Side-chain swaps in a minibinder against a bacterial ChrR-like cupin

Target, a ChrR-like cupin domain-containing protein: MSDVNPPDLLCRTADMAWINFGPGIDYKVLRTSAETGVWTVIFSCAKGSSFPPHFHHGAGEYLLTKGVMDYRAGVAHAGDYGYEPLGVYHERTEFHEDSELLFTNHGPIAFINPDQSIAMILDWKYFADKAREQTRAAA

Starting minibinder, 71 residues: NRAENVTKEEQEEAQHALRRELEEIDRQKKRGLPEAEVKRKAEEAIEKYARYMPSDDGVEMLRYYAEWALV

The predicted pose of the binder on its target:
Amino acid sequence: MSDVNPPDLLCRTADMAWINFGPGIDYKVLRTSAETGVWTVIFSCAKGSSFPPHFHHGAGEYLLTKGVMDYRAGVAHAGDYGYEPLGVYHERTEFHEDSELLFTNHGPIAFINPDQSIAMILDWKYFADKAREQTRAAA
Amino acid sequence: NRAENVTKEEQEEAQHALRRELEEIDRQKKRGLPEAEVKRKAEEAIEKYARYMPSDDGVEMLRYYAEWALV
Repeated sequence: MSDVNPPDLLCRTADMAWINFGPGIDYKVLRTSAETGVWTVIFSCAKGSSFPPHFHHGAGEYLLTKGVMDYRAGVAHAGDYGYEPLGVYHERTEFHEDSELLFTNHGPIAFINPDQSIAMILDWKYFADKAREQTRAAA
Repeated sequence: NRAENVTKEEQEEAQHALRRELEEIDRQKKRGLPEAEVKRKAEEAIEKYARYMPSDDGVEMLRYYAEWALV
């Protein structure tokens, strides 16, 4: 038998622990794919927190499930969906209330320094490694 | 071994306090404070608030935010 039915993924997100990203921002890793470069997380962002400037080297999609997110496209509220095109640059993304969003990116996000050099890359491997580190720490 | 009791609210408060200090340093920079002194003051401020981050990743992001605040 050459084909195997790939397993479905069910995440019991209420049972997952948060991983700290930065001041006031945590995440849960739901899925990563080495084959496609896609990664999906839930971000939890405290009122007053923000993401610094970054480029999407793969399109992003979100559903804001709680809170208020103010960014380049406007002000998103709970229930709103946004698509962040490949190549878009976001100067600042701010949260005006405690917020949560389901976020999928179809490739890397590059956080940049003011001199335009790369400070950090968020990609499928970054999140896969963080999830594995969390599992080892919890054991 | 890590300050696991730092709440998300405390992290956010530390970030805001750091931002206010960096804004003051930026005003001094614009009034002619030498670059070396700007850098020294910024590092002191970052170190003061780094202890409120619950992870090394959090500290790294705090430093990254500070870089942008002083551009």

The target site includes a largely nonpolar surface formed by F21, P23, P52, P53, I112, P114 and M120, along with polar residues such as N20, D26 and K130. The binder meets it with helix 1, helix 3 and the loop before helix 3. All structures and binding effects here are computed, not measured. Each variant is made from, and compared with, the best design so far, called the parent sequence.

1. Problem: Is the M61→E variant predicted to strengthen or weaken binding? Solution: Predicted to weaken it greatly. In helix 3, binder M61 rests against target F21, G22, P52 and M120. Glutamate yields no reliable bound structure, probably because burying a charge among these nonpolar groups is costly.

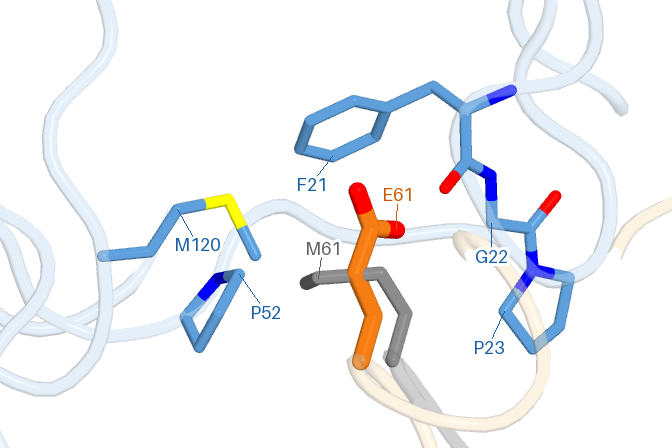
M61→E overlaid on the parent's pose near target F21, P52 and M120, with the old side chain gray, the new one orange and target residues blue. These views use one predicted model apiece and draw its polar contacts as dashes; only those that persist from model to model count as bonds in the text.

2. Problem: Do K8→M and Y64→F render the binder less effective? Solution: Yes, predicted binding is weaker. Binder K8 forms a salt bridge with target D26 and a hydrogen bond with S44, while binder Y64 bonds to the target backbone at P53 and I112. Both swaps remove polar groups, but the variant cannot be placed confidently, and neither swap can be blamed alone.

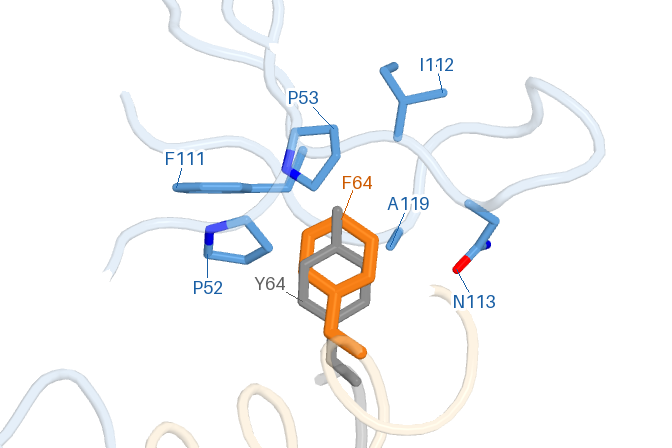
Y64→F beside target P52, P53, F111 and I112.

3. Problem: Does M61→Q strengthen how the binder holds onto the target? Solution: No, computed binding gets weaker, and the bound arrangement is uncertain. Glutamine is neutral and close to methionine in length, so the target patch around F21 and P52 seems to disfavor polarity even without a charge.

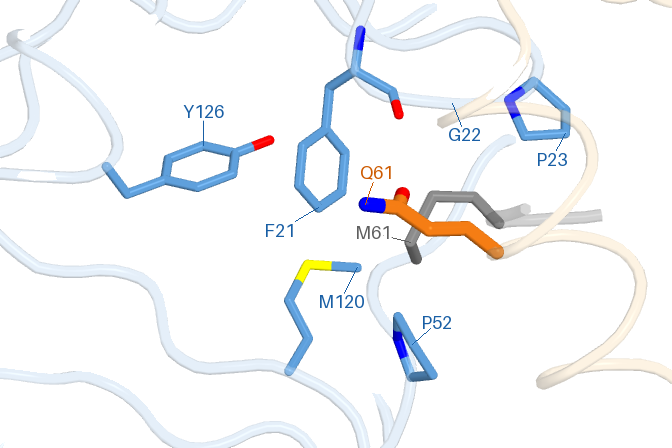
M61→Q overlaid on the parent's pose near target F21, P52 and M120.

4. Problem: Suppose L62→V were introduced. What would happen to binding? Solution: It would likely improve. Both side chains touch target P23 from helix 3. Elsewhere, binder S55 gains a hydrogen bond to the target's N20 backbone, and binder D57 gains packing and a hydrogen bond with target Y126. The shorter valine may let this region settle closer. V62 joins the parent sequence.

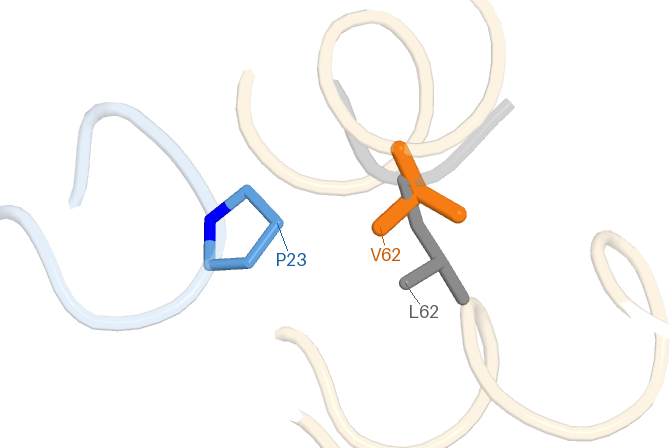
L62→V next to target P23.

5. Problem: Is the variant with Q15→L and G58→F predicted to strengthen or weaken binding? Solution: Predicted to weaken it sharply, leaving no dependable model of the complex. In the parent sequence, Q15 touches target P23 and S49 and bonds to the backbone of G24 and K47. Binder G58 just grazes target N20 through P23. A phenyl ring may not fit there, though this pair cannot separate crowding from lost hydrogen bonds.

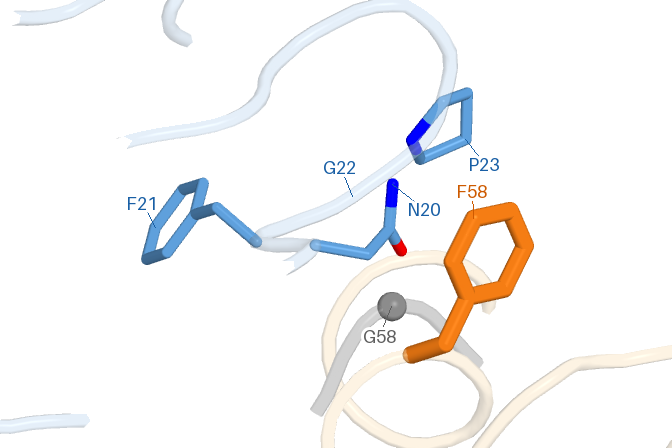
G58→F beside target N20, F21, G22 and P23.

6. Problem: Does E12→V render the binder less effective? Solution: No, it is predicted to be far more effective. In helix 1, binder E12 only brushes target A46, whereas valine sits against target G48 and S49. Binder K8, Q11 and H16 also gain contacts with target G24, P23 and G48, respectively. A compact nonpolar group plausibly seats the helix better against these small residues. V12 is carried forward.

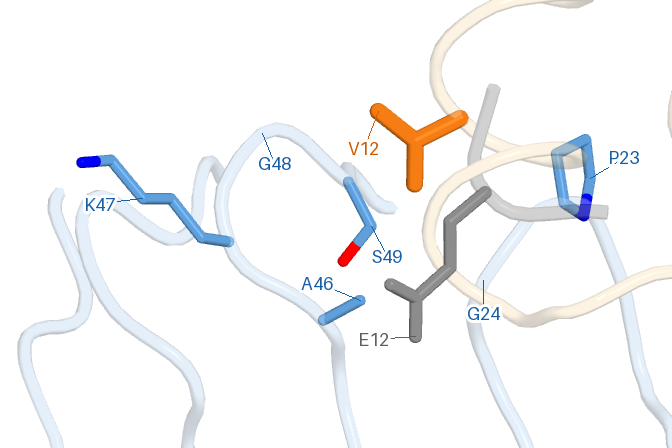
E12→V near target A46, G48 and S49.

7. Problem: Does M53→R strengthen the binder's hold? Solution: No, modelled binding gets weaker. Binder M53 reaches from its loop to target P23, while arginine finds no lasting partner. Binder Y65 loses its contact with that proline too, suggesting that nonpolar cover over the ring matters.

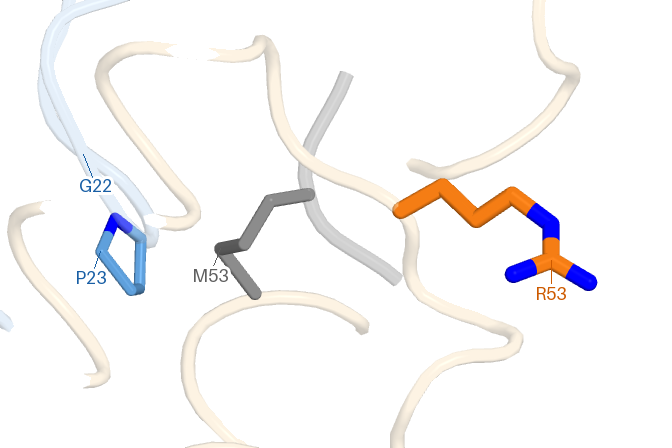
M53→R near target G22 and P23.

8. Problem: Suppose Y64→I and E67→A were introduced together. What would happen to binding? Solution: It would likely improve. Isoleucine gives up the tyrosine's contacts with target P53 and F111 through N113, including its hydrogen bonds, but keeps P52 and A119 and adds M120. Binder position 67 still touches target P114. Binder Y65 gains a hydrogen bond to target S50, and binder W68 gains packing against target I112. Helix 3 may fit better overall, though neither swap is isolated. Both enter the parent sequence.

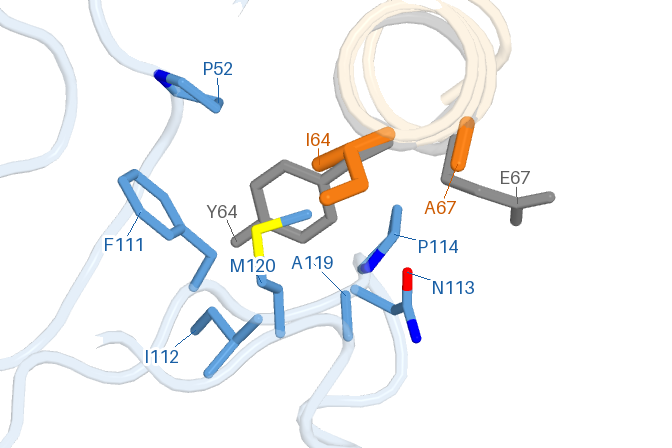
Y64→I and E67→A among target P52, P114, A119 and M120.

9. Problem: Is the K8→F variant predicted to strengthen or weaken binding? Solution: Predicted to weaken it severely. Binder K8 lies along target G24 and A46, pairs with D26, and bonds to both the side chain and backbone of S44. Phenylalanine offers neither charge nor a hydrogen-bond donor, which may explain why no convincing bound structure emerges.

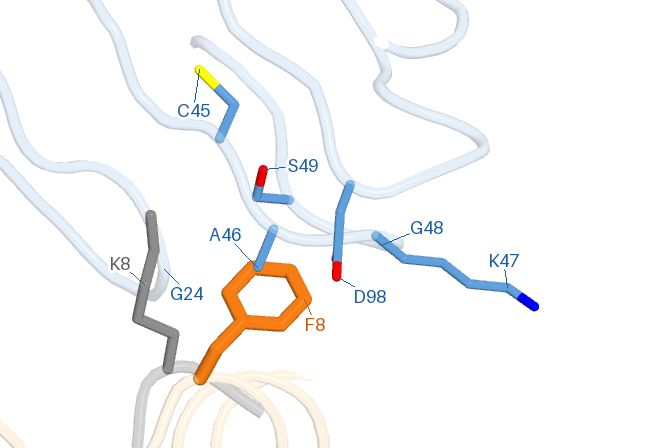
K8→F overlaid on the parent's pose near target G24, C45 and A46.

10. Problem: Do D57→V and W68→Y render the binder less effective? Solution: Yes, it is expected to bind less well. Binder position 57 trades a salt bridge with target K130 and a hydrogen bond with Y126 for contact with F21. At binder position 68, tyrosine keeps the hydrogen bond to the target's I112 backbone and adds one at N113, but stops packing against I112. Binder I64 also loses target M120. Either swap could be responsible.

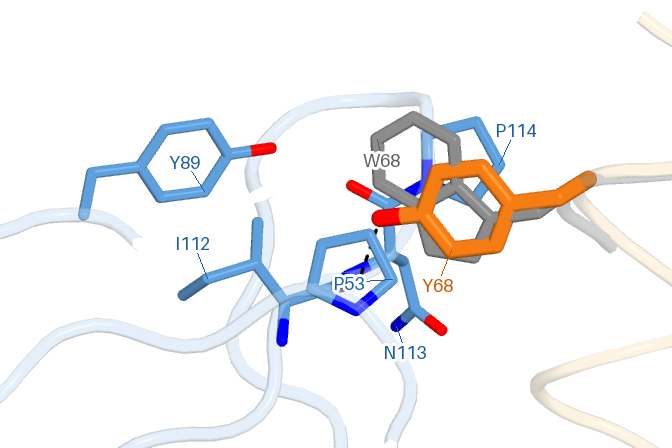
W68→Y beside target P53, I112, N113 and P114.

11. Problem: Does M61→V strengthen the binder's hold? Solution: No, predicted binding stays roughly where it was. Valine keeps all of methionine's partners and adds target P23, while binder G58 gains a backbone hydrogen bond with target F21. Taken with glutamate and glutamine, this suggests that nonpolar character matters more here than length. The parent sequence keeps M61.

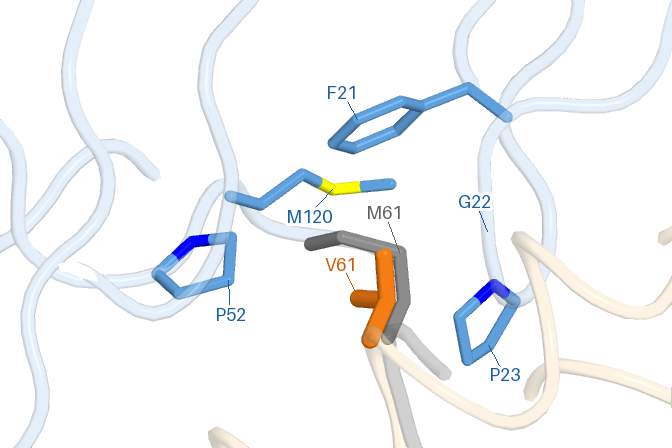
M61→V among target F21, P23, P52 and M120.

12. Problem: Suppose R19→D were introduced. What would happen to binding? Solution: Probably little change at all. Binder R19 sits near target R92, another positive charge, and aspartate removes that pairing without forming a stable contact. The repulsion may be mild, perhaps screened by water. R19 stays.

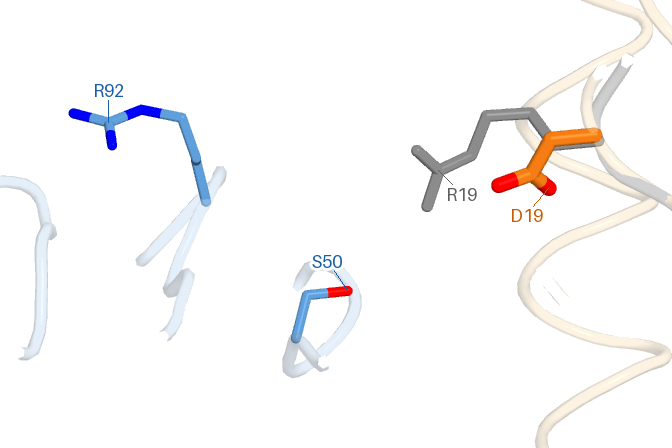
R19→D near target S50 and R92.

13. Problem: Is the E60→Y variant predicted to strengthen or weaken binding? Solution: Neither; predicted binding stays about the same. Tyrosine keeps glutamate's contact with target M120, and also touches A119 and bonds to its backbone. However, binder M61 and I64 both lose target M120, so gains and losses may cancel. The swap is not kept.

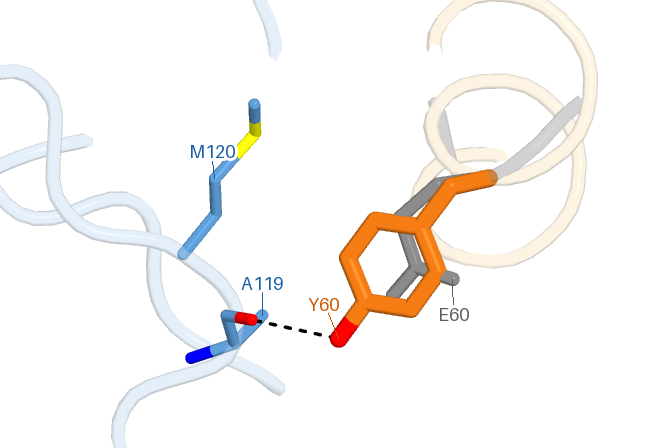
E60→Y beside target A119 and M120.

14. Problem: Does Q15→K render the binder less effective? Solution: No; it is predicted to be about equally effective. Lysine still touches target P23 and adds hydrogen bonds to S50 and the G48 backbone. Meanwhile, binder Y65 loses its bond to the target's S50 side chain, possibly offsetting the gain. Q15 remains.

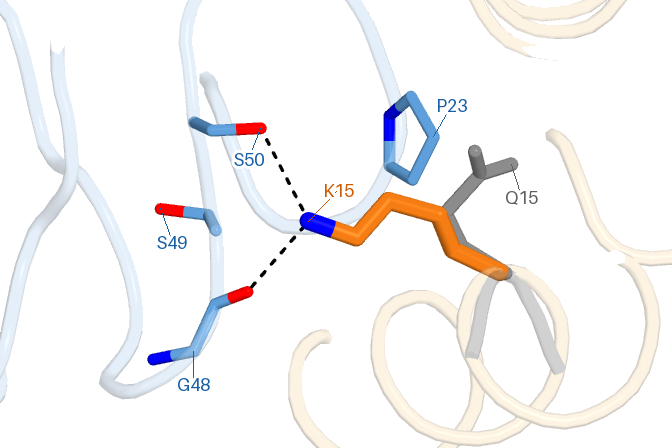
Q15→K near target P23, G48 and S50.

15. Problem: Does W68→I strengthen the binder's hold? Solution: No, computed binding gets weaker. Binder W68 spans target P53, I112, N113 and P114 and bonds to the I112 backbone, whereas isoleucine reaches only the prolines. Binder E60 and A67 also lose target M120 and P114, respectively. The broad indole ring and its NH group seem to suit this surface better.

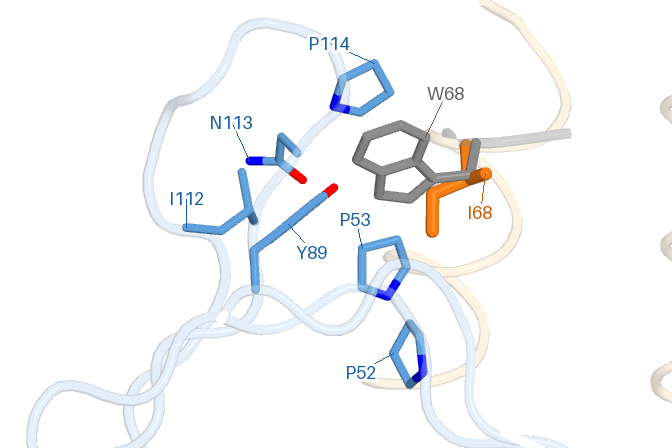
W68→I beside target P53, I112, N113 and P114.

16. Problem: Suppose Q15→L were introduced alone. What would happen to binding? Solution: Probably very little. Leucine rests on target P23 as glutamine does, and the parent sequence is unchanged. This points to G58→F as the likelier cause in variant 5, although that earlier parent had Q15 hydrogen bonds that this one lacks.

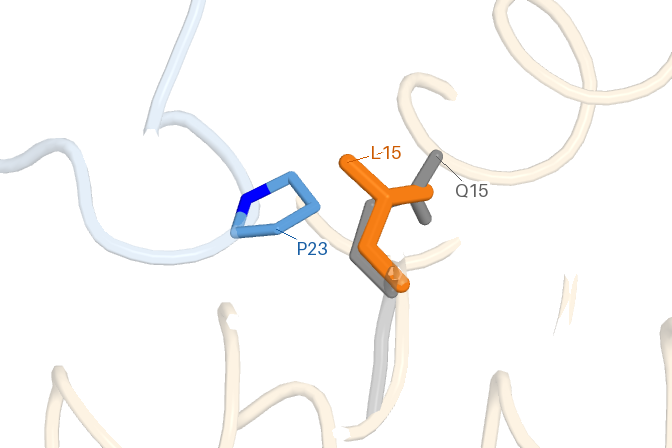
Q15→L next to target P23.

The best design overall carries E12→V, L62→V, Y64→I and E67→A. It is predicted to bind far better than the start, with a confidently modelled interface.

Final sequence: NRAENVTKEEQVEAQHALRRELEEIDRQKKRGLPEAEVKRKAEEAIEKYARYMPSDDGVEMVRIYAAWALV

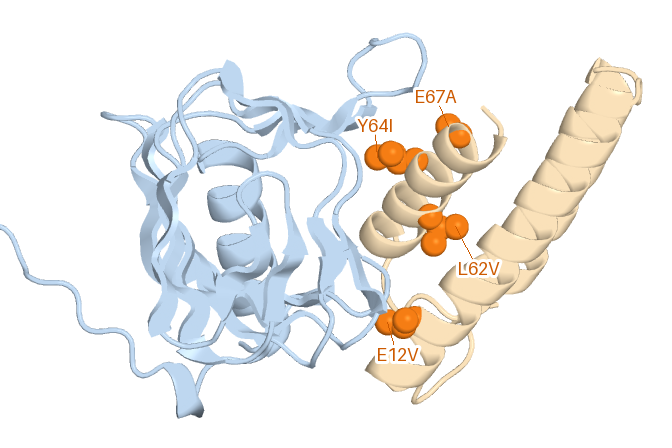
The final complex, with the target pale blue, the binder pale orange and side chains that differ from the start as orange spheres.

On the binder's helix 1, the predictions favor lysine at position 8 to meet target D26 and S44, and a compact nonpolar residue at 12 against target G48 and S49. Binder positions 15 and 19, like 60 in helix 3, appear more tolerant.

Further along the binder, they favor nonpolar cover for target P23 from M53 and V62, and methionine or valine at 61 against target F21, P52 and M120. Binder I64 and A67 are favored as a pair, with W68 spanning target P53 and I112 through P114. Less certainly, they support keeping the binder's small G58, and its acidic D57 facing target Y126 and K130.

The choices to avoid in the binder are polar or charged residues at 61, phenylalanine at 8, glutamate at 12, arginine at 53, a smaller aliphatic group at 68 and, probably, bulk at 58.